Scientist: The target is a bacterial nucleoid-associated protein: MAKLALLQKKIGNHKIEHEGDGVKAVVTGDGKLKELWIDGENYNKAVKVINEAITTAQKYAAEEMKGSMGELSKILGSLPKSS

The starting nanobody, numbered sequentially along its chain, is: QVQLVESGGGSVQAGGSLRLSCAASGSIRSFFAMAWFRQAPGKGREGVAVIAGEGDYADAVKGRFTISQDNAKNTLYLQMNSLKPEDTAMYYCAATKSYNPFIYQIPEELFDYWGQGTQVTVSS

Colleague: All structures here, and all judgments of whether binding rises, falls or holds, are computed rather than measured.

Scientist: The binder's F102, in CDR3, rests against target M1, M69, L72 and S73. Does F102N weaken or strengthen binding?

Colleague: It weakens predicted binding, and no reliable pose emerges. A small polar amide probably cannot cover that largely hydrophobic patch.

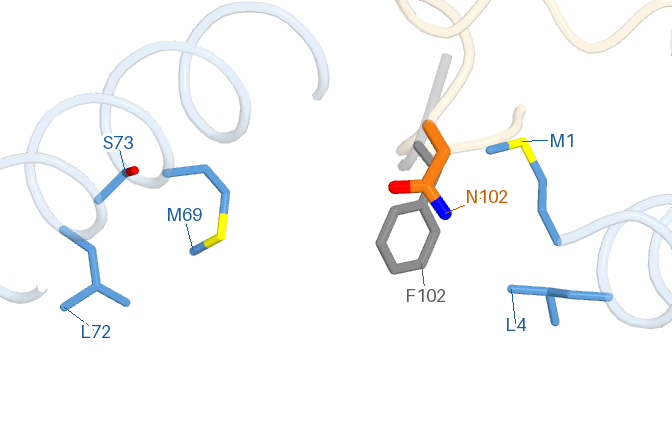
F102N, with the old side chain gray, the new one orange, and target M1, L4, M69, L72 and S73 blue. Throughout, dashed lines are the polar contacts of just the one model drawn; the discussion ignores those that don't recur across predictions.

Scientist: In CDR1, F31 only grazes target T55 and K59. What does F31D do to binding?

Colleague: It sharply weakens predicted binding, leaving the placement uncertain. Such light contacts don't explain that, though the ring may support the loop's shape.

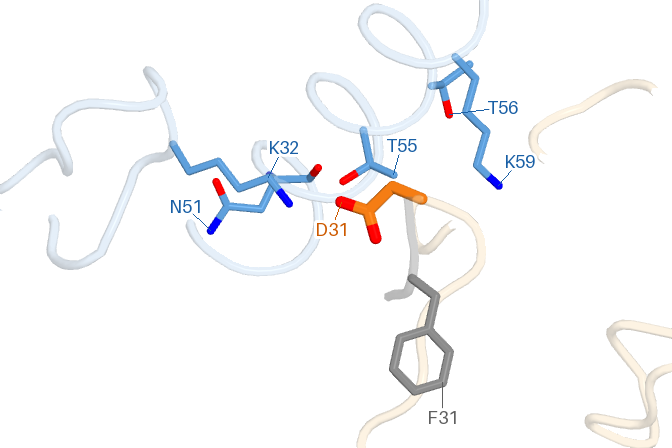
F31D, laid onto the earlier pose, near target T55 and K59.

Scientist: D56, in CDR2, lies against target K66. Could you tell me whether D56Y is likely to hurt the interaction?

Colleague: Yes, it is predicted to hurt badly, with no convincing pose. A bulky neutral ring may suit the lysine's surroundings less than a small acid does.

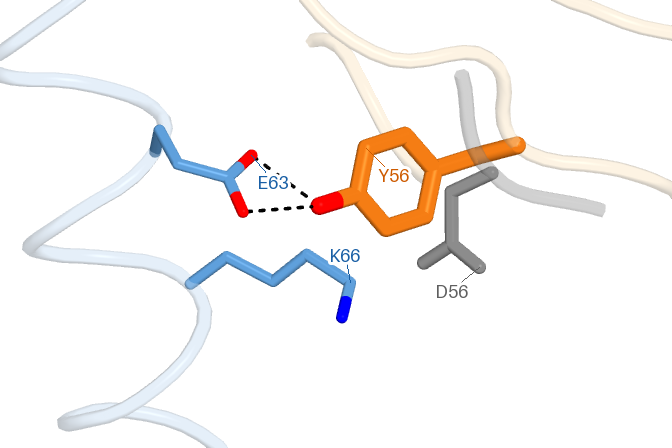
D56Y beside target E63 and K66.

Scientist: What would you expect from F102L, at the ring covering target M1, M69, L72 and S73?

Colleague: Expect much weaker binding. The model cannot settle on a pose. Leucine is hydrophobic too, so the patch seems to need the ring's size or flat shape as well.

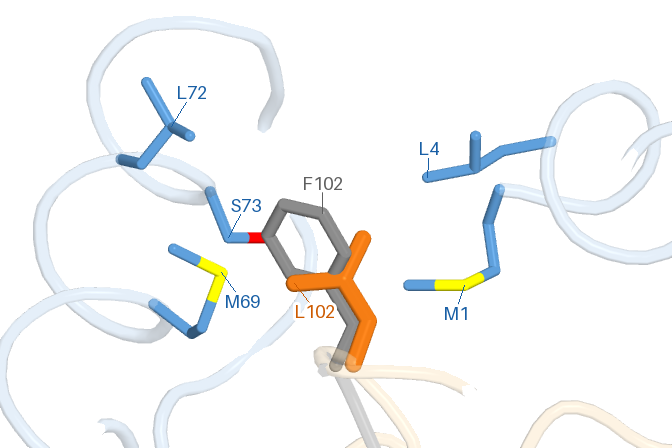
F102L among target M1, L4, M69, L72 and S73.

Scientist: What's the verdict on F102S, at that same patch?

Colleague: Very unfavourable in the prediction, again without a dependable pose. All three replacements remove a broad aromatic face, the likely common cause. The contacts don't explain why asparagine costs least.

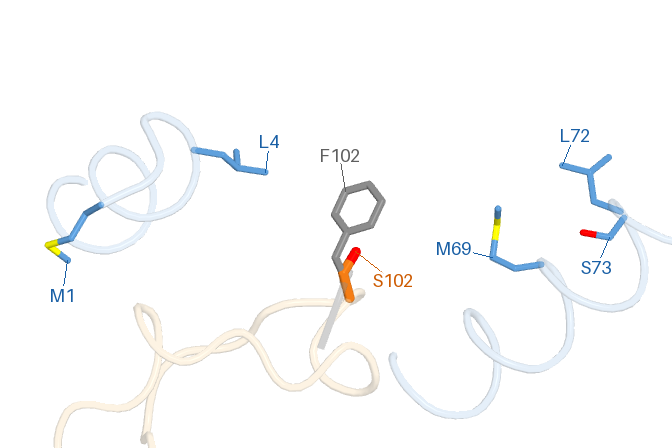
F102S facing target M1, L4, M69, L72 and S73.

Scientist: Y104, in CDR3, leans on target A62 and K66. I'm worried Y104F might wreck binding. Should I be?

Colleague: Yes, binding is predicted to worsen greatly, and the pose becomes doubtful. Only the hydroxyl is removed, so it seems important, although the starting model shows no hydrogen bond from it to the target.

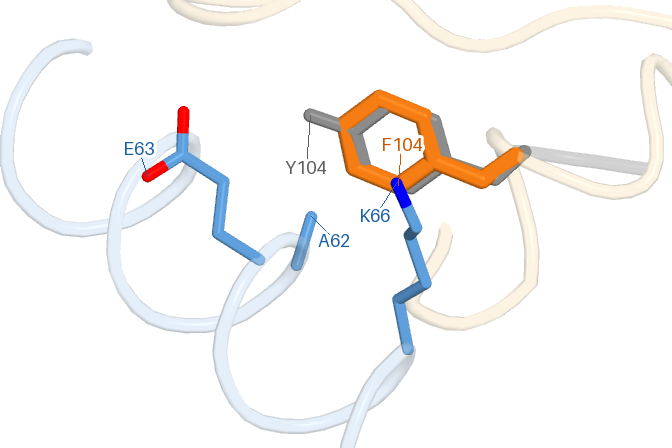
Y104F beside target A62, E63 and K66.

Scientist: The binder's F32, in CDR1, sits against target Q58, K59 and A62. Does F32I weaken or strengthen binding?

Colleague: It weakens it severely in the model, with no trustworthy placement. Branched isoleucine probably cannot lie along the helix as a flat ring can.

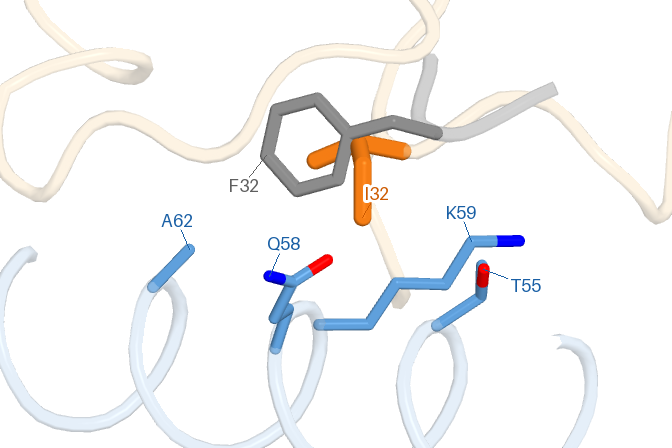
F32I near target T55, Q58, K59 and A62.

Scientist: G53, in CDR2, just brushes target K59. What does G53L do?

Colleague: It strengthens predicted binding, making this the current lead. L53 nestles against target K59 and E63, while binder A52 gains contact with K59 and binder Y99 with target A62. Leucine plausibly fills space beside the carbon stems of those charged side chains.

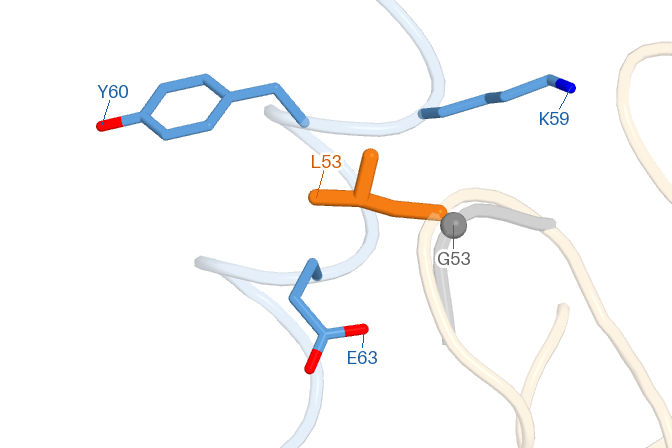
G53L beside target K59, Y60 and E63.

Scientist: N100, in CDR3, touches target Q8 and hydrogen-bonds to it. Is N100L likely to hurt the interaction?

Colleague: Yes, the predicted loss against the current lead is large, and no firm pose remains. Leucine's side chain cannot hydrogen-bond, which may leave Q8 without a partner.

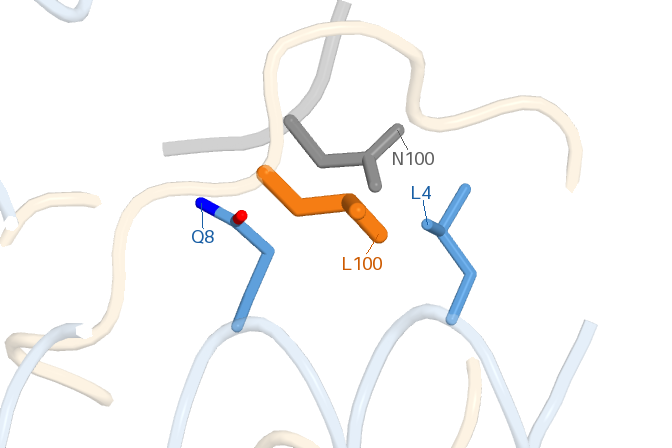
N100L near target L4 and Q8.

Scientist: And what would you expect if N100S replaced that same partner of Q8?

Colleague: Expect stronger binding, so the current lead becomes G53L/N100S. Serine keeps the hydrogen bond, and binder P101 now reaches target M65. The gain comes even though binder D56 loses its contact and salt bridge with target K66, and binder Y99 leaves target A62. A smaller polar residue may let the loop sit closer.

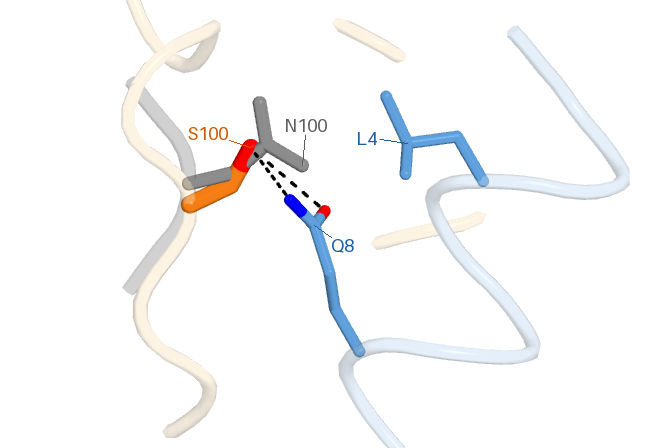
N100S near target L4 and Q8.

Scientist: R29, in CDR1, rests on target E52 in the current lead. What's the verdict on R29G?

Colleague: Strongly unfavourable, with much weaker predicted binding and no clear pose. Glycine removes a positive charge near the glutamate and may also loosen the loop.

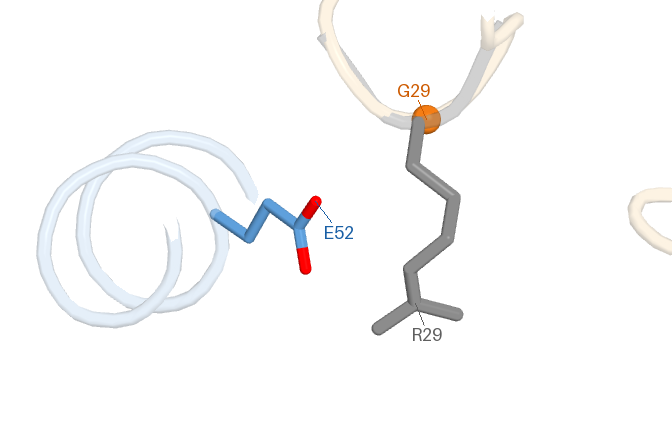
R29G, laid onto the earlier pose, near target E52.

Scientist: L53G takes away the leucine lying against target K59 and E63. Should I worry about that?

Colleague: No, predicted binding stays about level, and the current lead keeps L53. Glycine only skims those residues, binder A52 leaves K59, and binder Y104 loses a hydrogen bond it has formed with E63. Meanwhile, binder E54 gains a backbone hydrogen bond to E63 and a salt bridge to target K66, which binder D56 touches again. These may compensate, so leucine seems dispensable once S100 is present.

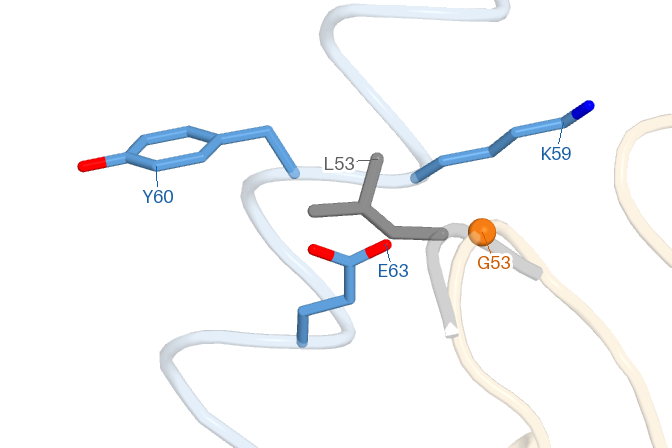
L53G beside target K59, Y60 and E63.

Scientist: P101, in CDR3, contacts target M65 and M69. Does P101D weaken or strengthen binding?

Colleague: It is predicted to weaken it greatly, and the pose is unresolved. Aspartate would bring a charge against two methionines and remove proline's backbone constraint. Either could be responsible.

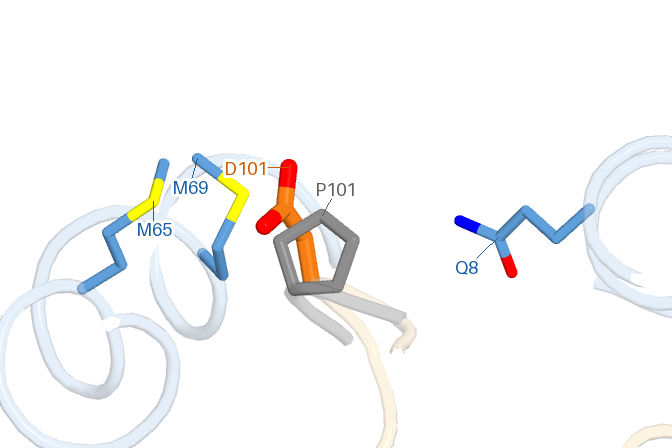
P101D, laid onto the earlier pose, near target Q8, M65 and M69.

Scientist: In the current lead, Y104 touches target A62, E63 and K66 and hydrogen-bonds to E63. What does Y104P do?

Colleague: It weakens modelled binding drastically, with no credible pose. Proline lacks both the aromatic ring and the hydroxyl, and may distort CDR3. Together with Y104F, this suggests the whole tyrosine matters.

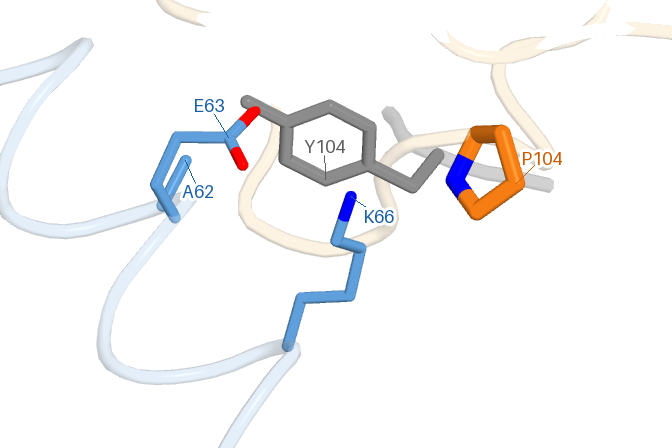
Y104P beside target A62, E63 and K66.

Scientist: The binder's F32 still meets target Q58, K59 and A62. Is F32W likely to hurt the interaction?

Colleague: Yes, it likely hurts a great deal, and the placement is unreliable. Tryptophan is aromatic but may be too large. Since isoleucine also fares poorly, the site appears to select for phenylalanine's shape.

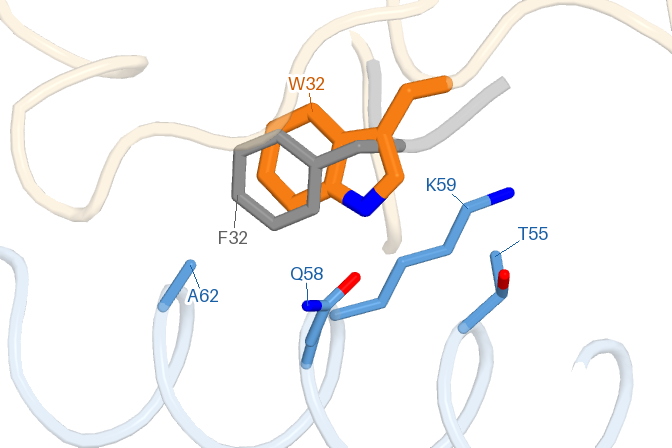
F32W near target T55, Q58, K59 and A62.

Scientist: Q105, in CDR3, touches target M1 and S73. What would you expect from Q105L?

Colleague: Expect weaker binding, so the current lead stands. Leucine keeps M1, but both it and binder F102 lose S73. Binder D56 regains its salt bridge to target K66, apparently without making up the loss. Glutamine's longer, polar side chain may suit the serine better.

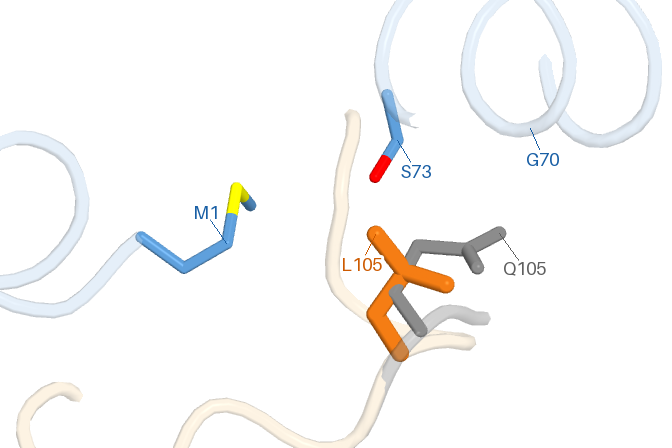
Q105L near target M1, G70 and S73.

Scientist: Which design comes out best overall?

Colleague: G53L/N100S is predicted to bind far better than the start, with moderate confidence in its modelled interface. Its sequence is: QVQLVESGGGSVQAGGSLRLSCAASGSIRSFFAMAWFRQAPGKGREGVAVIALEGDYADAVKGRFTISQDNAKNTLYLQMNSLKPEDTAMYYCAATKSYSPFIYQIPEELFDYWGQGTQVTVSS

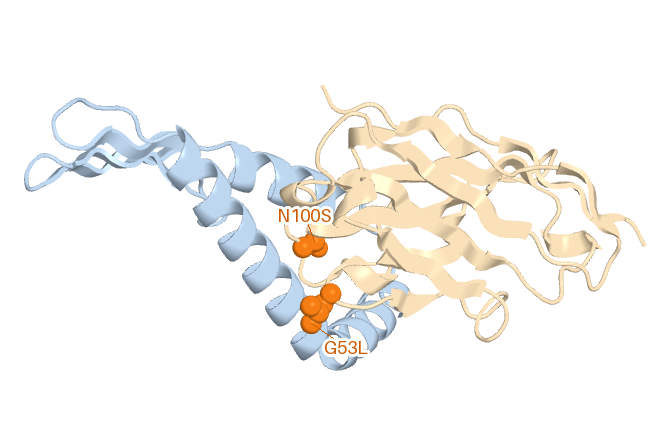
The final complex, with the target pale blue, the binder pale orange, and the side chains of L53 and S100 as orange spheres.

Scientist: So what does this target want from a binder?

Colleague: The predictions favor closely fitted rings along its helices. Binder F102 covers target M1, L4, M69, L72 and S73, with P101 alongside on M65 and M69. Binder F32 fits against target Q58, K59 and A62, and binder Y104 offers a ring and a hydroxyl around target A62, E63 and K66.

They also favor a small hydrogen-bonding residue at binder position 100 for target Q8, arginine at 29 near target E52, and glutamine at 105 near target S73. Binder K97, E109 and D112 add polar links to target K32 and K9, though no step tests them. Position 53 accepts leucine or glycine when S100 is present.

The models argue against aspartate at binder positions 31 or 101, tyrosine at 56, and leucine at 100 or 105. Above all, they discourage altering the binder's contacting rings, where even conservative replacements such as F32W and Y104F bring large predicted losses.